Designing a minibinder against a Russulaceae protease propeptide/inhibitor

The target is a protease propeptide/inhibitor from the fungal family Russulaceae, possibly one domain of a larger protein.

Target sequence: MAPITYKDKRYTIVFKNEVTEETVVKYMTDVVDAGGRLTQTYDWFLNGFCAAIPELHLQLLKSNNEIDYIEPEGLPKRL

The site combines several strands with their neighboring loops and the C-terminal tail, offering aromatic, aliphatic and charged side chains. The binder, an 86-residue miniprotein, faces it with two helices and the loop between them.

Starting binder: LSPEEMKAAGRVARIKLKFAREEGMSFSSEQKEEIAEQTARDAMEALGYLERTDPDKARRFLNLDEEVLEEVARYAFRRFKERLAQ

Predicted starting complex, target first:
């Protein structure tokens, strides 16, 4: 039996400035309920979070009017 | 930092990260935190300069005036790219 490997990619979800913390928390809960896993929350410079997100749920997020942008988490690069 | 300074610095960091994304850069979450911290330092340097040379613009910055925030973010982005080139 081949091992089953979790392969969902990590994404950063950045919400529009006017979106409340309560609403952001609701989206984080939806991601976890869909089978994703939160990996980072932001508090002072981005209104959003980073998570491993199942692809089907990611497509639902892409149509969302409250989200400013979604981007895949990048590989570390020299700063 | 005061609460208002922290909020303005956070907004500058958000705008700078948008500039980087538009140029095709990508970062890990740890890198974003490091970048945001350096950006806040650049923004506070800019604020100090503005307090001495253009107090009205310094007030607008602390009141989250988007035009001023963007101006400071472009300064911070130029500094960021200069550091990458070194």
């Amino acid at each position: 039996m081949a091992p089953i490997t979790y392969k969902d990619k990590r994404y950063t979800i950045v919400f529009k400035n006017e979106v409340t913390e309560e609403t952001v928390v609701k989206y984080m809960t939806d991601v976890v309920d869909a089978g994703g896993r939160l990996t980072q929350t932001y508090d002072w410079f981005l209104n959003g979070f980073c998570a491993a997100i199942p692809e089907l749920h990611l497509q639902l997020l892409k149509s969302n009017n409250e989200i400013d942008y979604i981007e895949p988490e990048g590989l570390p690069k020299r700063l | 930092l005061s609460p208002e300074e922290m909020k303005a610095a956070g907004r500058v960091a958000r705008i700078k990260l948008k500039f980087a994304r538009e140029e095709g850069m990508s970062f890990s979450s740890e890198q974003k935190e490091e970048i945001a911290e350096q950006t806040a330092r650049d923004a506070m340097e800019a604020l100090g300069y503005l307090e001495r040379t253009d107090p009205d613009k310094a007030r607008r910055f602390l009141n989250l005036d988007e035009e001023v925030l963007e101006e400071v973010a472009r300064y911070a982005f130029r500094r960021f790219k200069e550091r990458l080139a070194q």

All structures and binding effects here are computed predictions, and none comes from an experiment. Every mutation is in the binder, and each mutant is compared with the parent, meaning the best design so far.

1. What does A36→W do in the second helix, where alanine rests against the target's W44 and F45? It is predicted to be very harmful, and the mutant has no reliable binding pose. The likely reason is space: a methyl group fits beneath these two rings, while an indole would push the helix away.

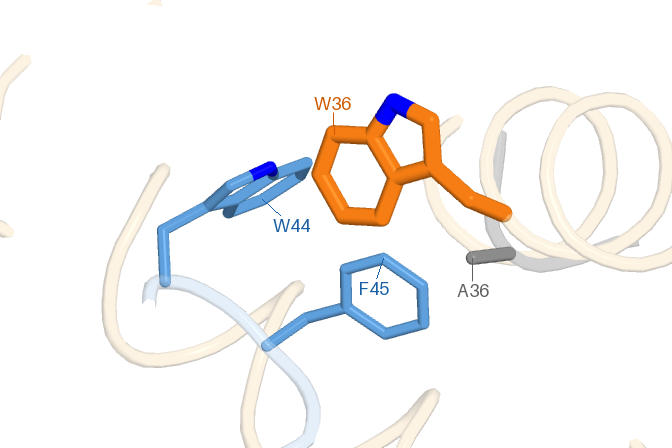
A36→W beside the target's W44 and F45, with the old side chain gray, the new one orange and target residues blue. These views use one predicted model apiece and draw its polar contacts as dashes; only those that persist from model to model count as bonds in the text.

2. How do G10→W and R21→H fare together in the first helix? The glycine only grazes the target's W44 and F45, and the arginine lies against its Y69. The mutant ranks lower. W10 does reach both rings, and H21 keeps Y69 while hydrogen-bonding to the target's E71. However, binder M6 loses the target's W44, and binder F27 loses L79. The added bulk may shift the binder, though neither mutation can be blamed alone.

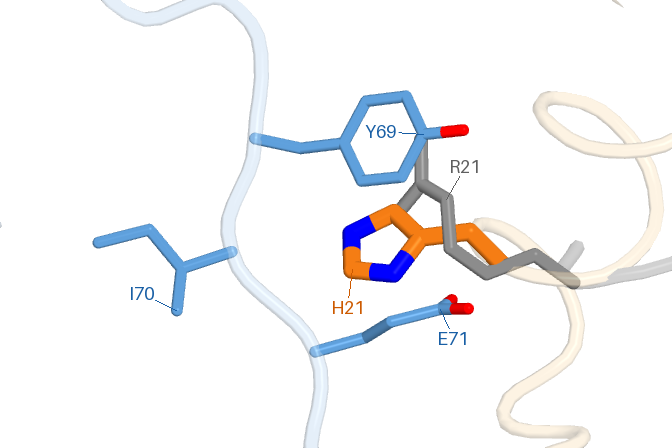
R21→H near the target's Y69, I70 and E71.

3. Does M25→F matter, at a loop position with no lasting target contact? The mutation is predicted to be harmless, with no gain either, so the parent stays. Phenylalanine makes no lasting contact in turn, which probably explains the small effect.

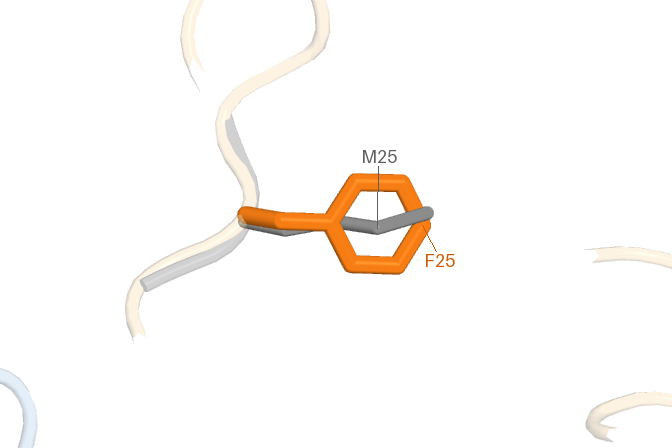
M25→F, with no target residue close enough to draw.

4. What follows from K32→M with E37→D in the second helix? The lysine hydrogen-bonds to the target's T12, leans on F45 and forms a salt bridge with E71, while the glutamate just brushes W44. This mutant is inferior by the score, and its placement is uncertain. Methionine has a long nonpolar chain but no charged tip to pair with E71. That is a plausible cost, although the aspartate may contribute.

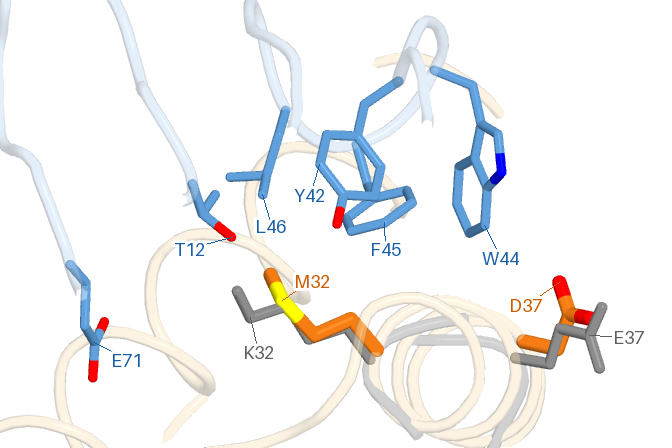
K32→M and E37→D with the target's T12, Y42, W44, F45, L46 and E71.

5. What about S29→N at the start of the second helix? Serine sits against the target's Q40 and hydrogen-bonds to Y42 and E73, also reaching E73 through its backbone. The mutation is predicted to be harmful, leaving no dependable pose. Asparagine is also polar, so its longer reach may be what fits poorly in this close spot.

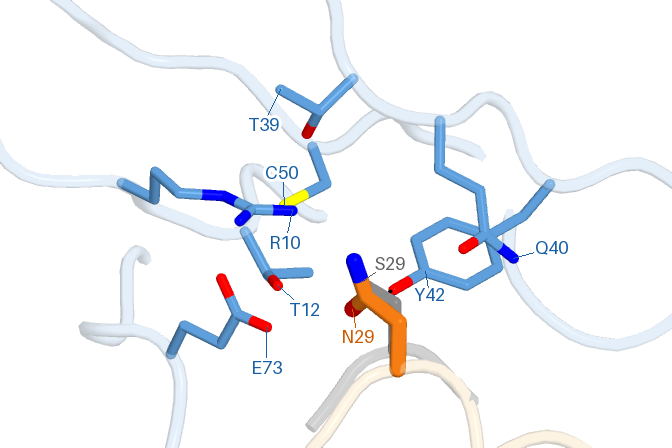
S29→N among the target's T12, Q40, Y42 and E73.

6. How does S26→T combine with K32→Q? The loop serine lightly contacts the target's G74 and K77, and the lysine engages T12, F45 and E71. The mutant ranks far lower and cannot be placed with confidence. Glutamine can hydrogen-bond but cannot form a salt bridge, which again points toward the lysine's charge, though the threonine's share is unknown.

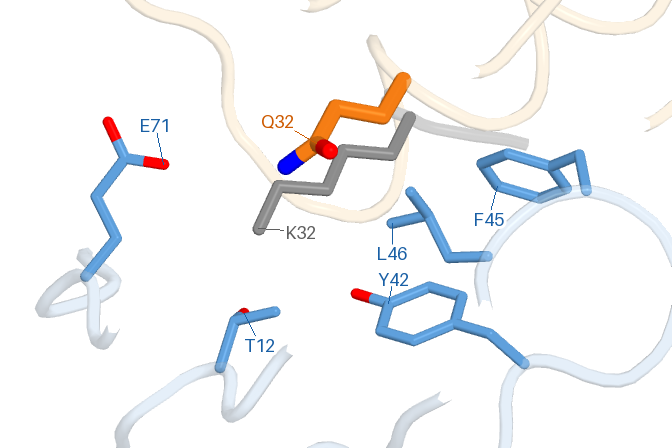
K32→Q with the target's T12, Y42, F45, L46 and E71.

7. What happens with I35→V, where the second helix meets the target's terminal L79? The mutant ranks about level and is not kept. Valine, one carbon shorter, no longer holds L79, suggesting that this peripheral contact is worth little.

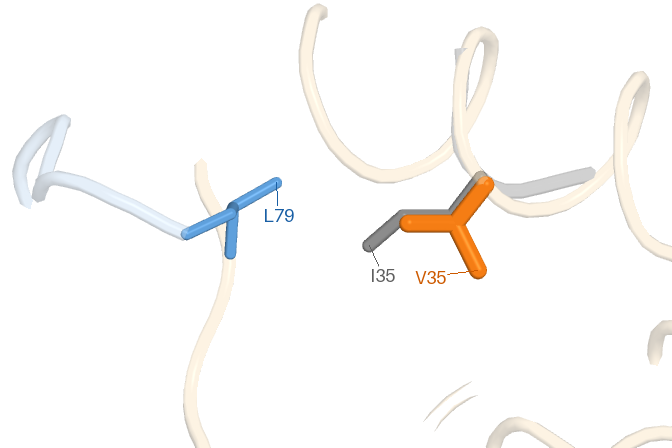
I35→V next to the target's L79.

8. What comes of R14→K together with E33→F? In the first helix, the arginine hydrogen-bonds to the target's N17 and F15 backbone, touches L46 and pairs with D68. In the second, the glutamate hydrogen-bonds to the target's Q40 and touches F45. The mutant is superior by the score and becomes the parent. K14 keeps the hydrogen bonds and adds one to the target's N47, while binder K18 takes over the D68 salt bridge and binder R21 gains one with E71. F33 lies against the target's Q40, Y42 and F45. A ring plausibly suits that aromatic surface better than a carboxylate, but this mutant cannot divide the credit.

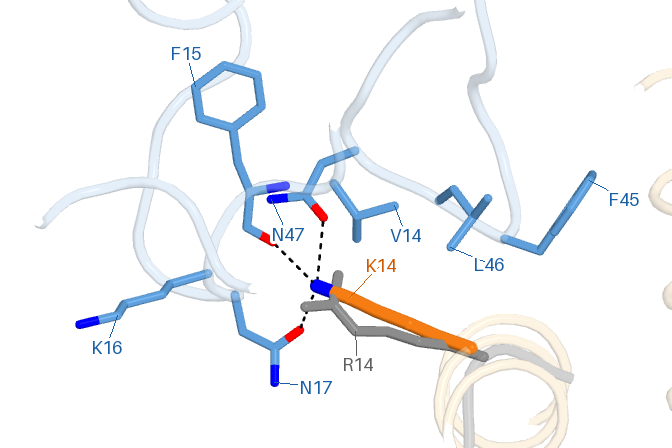
R14→K near the target's F15, N17, L46 and N47.

9. What is the effect of R21→F, now that the arginine touches the target's Y69 and pairs with E71? It is predicted to be helpful and is carried forward. Phenylalanine gives up the salt bridge but spreads across the target's Y69, I70 and E71. The binder's loop also rearranges, with F27 trading a backbone hydrogen bond to the target's G74 for one to E71. A broad nonpolar ring seems to cover this strand better than a flexible charged chain.

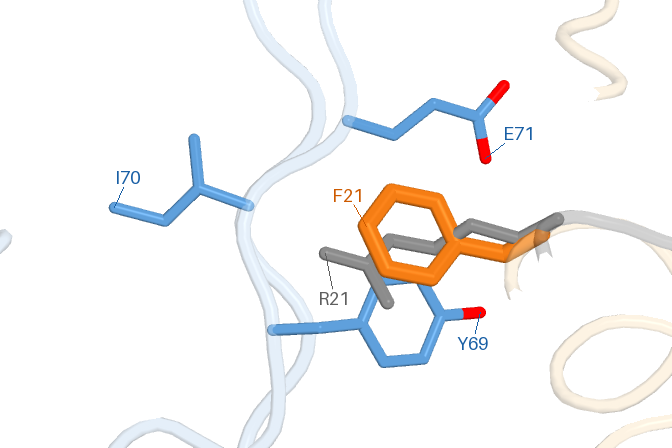
R21→F against the target's Y69, I70 and E71.

10. Does the reversal K14→R change anything? The lysine hydrogen-bonds to the target's N17 and F15 backbone and touches L46. The mutant ranks about the same, so lysine stays. Arginine keeps these contacts and regains the salt bridge with the target's D68. Either long basic residue appears to serve, which suggests that E33→F supplied the gain in mutant 8.

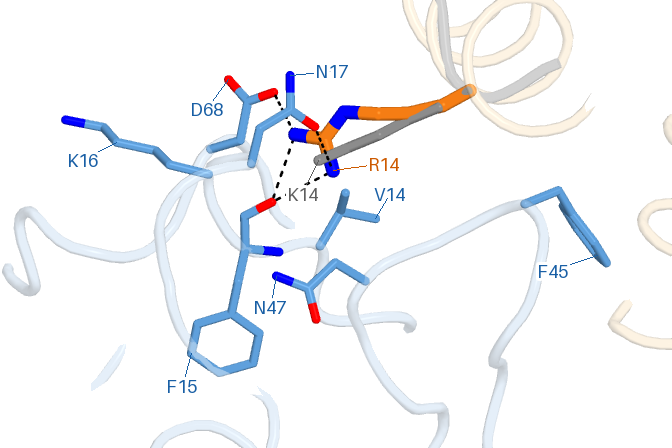
K14→R near the target's F15, N17, N47 and D68.

11. What does K32→I do alone? In this parent the lysine runs along the target's T12, Y42, F45 and L46 and pairs with E71. The predicted harm is large. Isoleucine retains only Y42 and F45, and the salt bridge is gone. Together with the methionine and glutamine mutants, this suggests that the position needs both length and a positive tip.

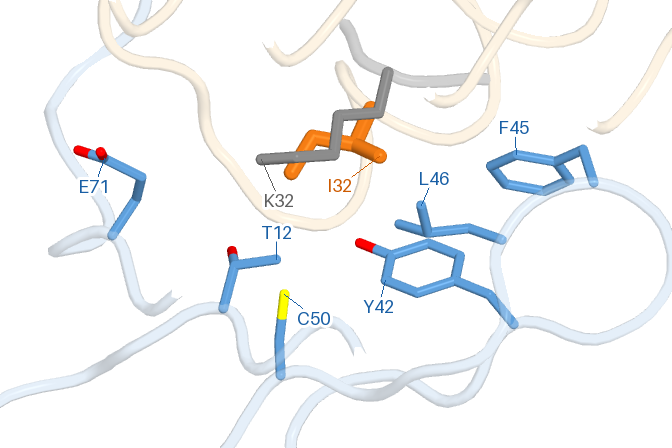
K32→I among the target's T12, Y42, F45, L46 and E71.

12. Can A46→V make a difference from a place in the second helix that has no persistent target contact? The mutant ranks higher and becomes the parent. Valine also stays clear of the target, but binder F27 recovers its backbone hydrogen bond to the target's G74, and binder S28 meets P76. An indirect effect on the binder's own packing is possible, but the contacts do not establish the cause.

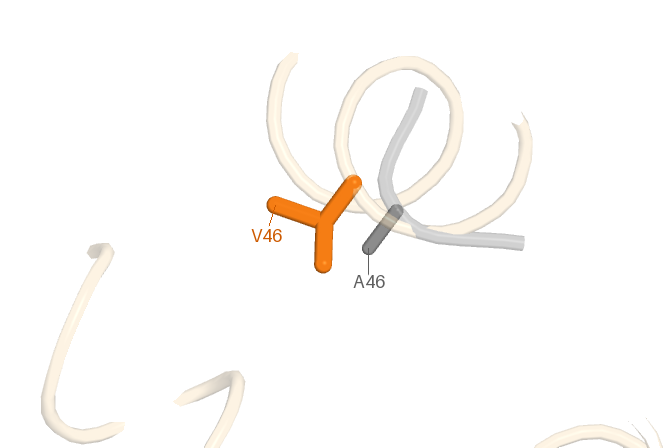
A46→V, with no target residue within drawing range.

13. How does A9→F fare in the first helix, where alanine skims the target's W44? It is predicted to be harmless but brings no benefit, and is not adopted. The ring only skims W44 too, so it probably points away from the useful surface. A few contacts with the target's tail drop out at no evident cost.

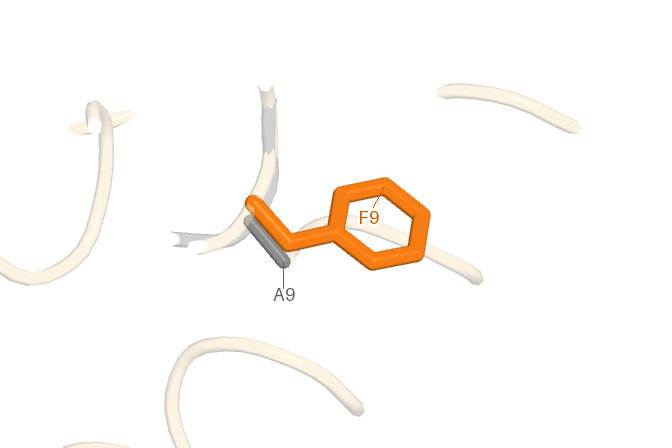
A9→F, shown without target residues because none is near enough.

14. What results from F21→R with Q31→E? The phenylalanine covers the target's Y69, I70 and E71, while the second-helix glutamine hydrogen-bonds to the K77 backbone and touches L79. The mutant is far inferior by the score. R21 pairs with the target's E71 but loses I70, and E31 makes only faint contact with the tail. The reversal undoes an earlier gain, and glutamate lacks glutamine's hydrogen-bond donor, so both may contribute.

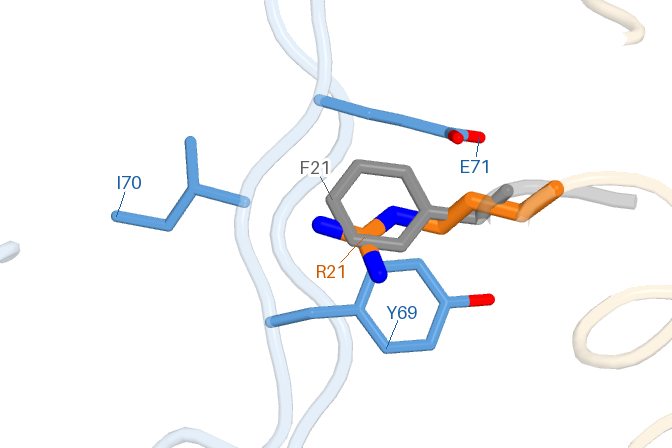
F21→R beside the target's Y69, I70 and E71.

15. And S29→T, where serine now touches the target's Q40 and hydrogen-bonds to Y42? The ranking hardly moves, and serine is retained. Threonine keeps the Q40 contact without the hydrogen bond. Given the asparagine result, compactness may matter more here than that bond.

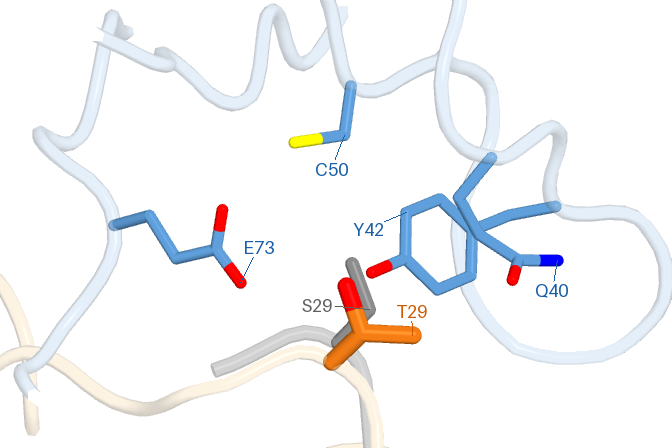
S29→T with the target's Q40, Y42, C50 and E73.

16. How do Q31→W and A36→I act together? The glutamine holds the target's K77 backbone and L79, and the alanine sits against W44 and F45. The pair is predicted to be strongly harmful. W31 lies on the target's P76 and K77 without the hydrogen bond, I36 touches only F45, and binder L17 loses F45. Crowding at position 36 would agree with mutant 1, but the two mutations are not separated.

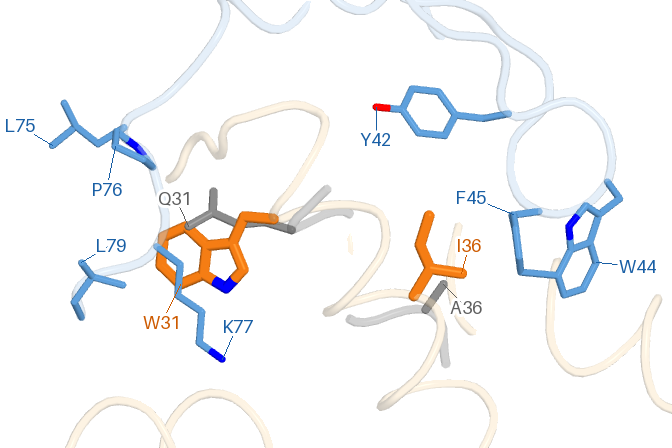
Q31→W and A36→I with the target's W44, F45, P76, K77 and L79.

17. What do R11→L and F21→L do in the first helix? The arginine has only a glancing contact with the target's N17, while the phenylalanine spans Y69, I70 and E71. The mutant ranks much lower, with no trustworthy pose. Leucine may be unable to replace the flat ring, though the loss of the arginine could also matter.

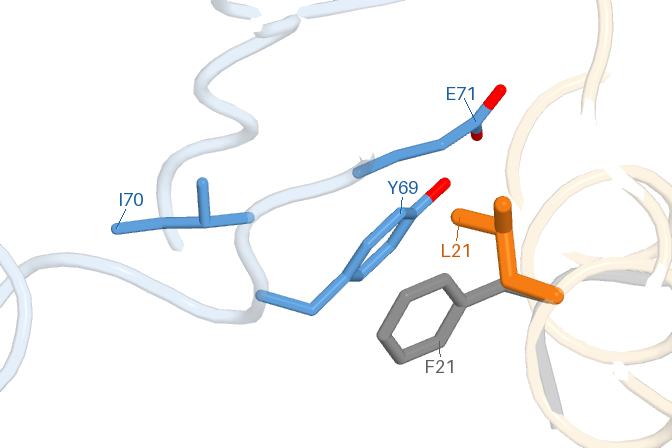
F21→L, overlaid on the parent's pose, near the target's Y69, I70 and E71.

The best design overall is mutant 12, which carries R14→K, R21→F, E33→F and A46→V. It ranks far higher than the start, and its interface is predicted with confidence.

Final binder: LSPEEMKAAGRVAKIKLKFAFEEGMSFSSEQKFEIAEQTARDAMEVLGYLERTDPDKARRFLNLDEEVLEEVARYAFRRFKERLAQ

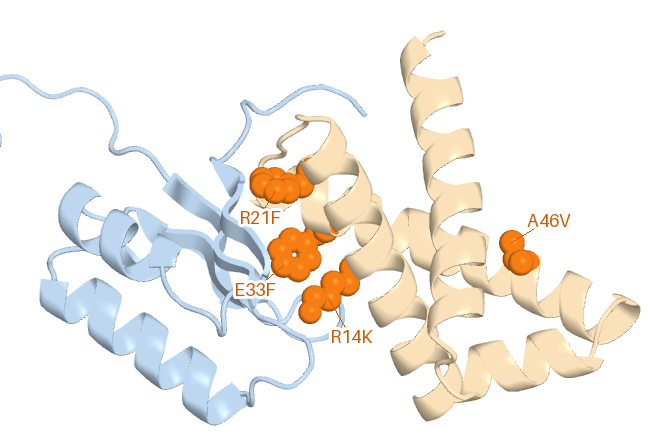
The final complex, with the target pale blue, the binder pale orange and the side chains that differ from the start as orange spheres.

What does this target want from a binder? The predictions favor nonpolar cover for the target's Y42, W44, F45 and L46, supplied by binder M6, L17, F33, A36 and A40, and a phenylalanine at binder position 21 across the target's Y69 to E71. They favor a lysine at 32 reaching the target's E71, and either lysine or arginine at 14 for its N17 and F15 backbone, with binder K18 pairing with D68. Serine or threonine suits position 29. Glutamine at 31 holds the target's K77 backbone and is worth keeping, although it was never changed alone. Valine is preferred to alanine at 46, away from the interface.

The predictions argue against bulk at 36, asparagine at 29, an uncharged residue at 32 and giving up the phenylalanine at 21. Adding rings at 9 or 25, where they hardly reach the target, brings no predicted gain.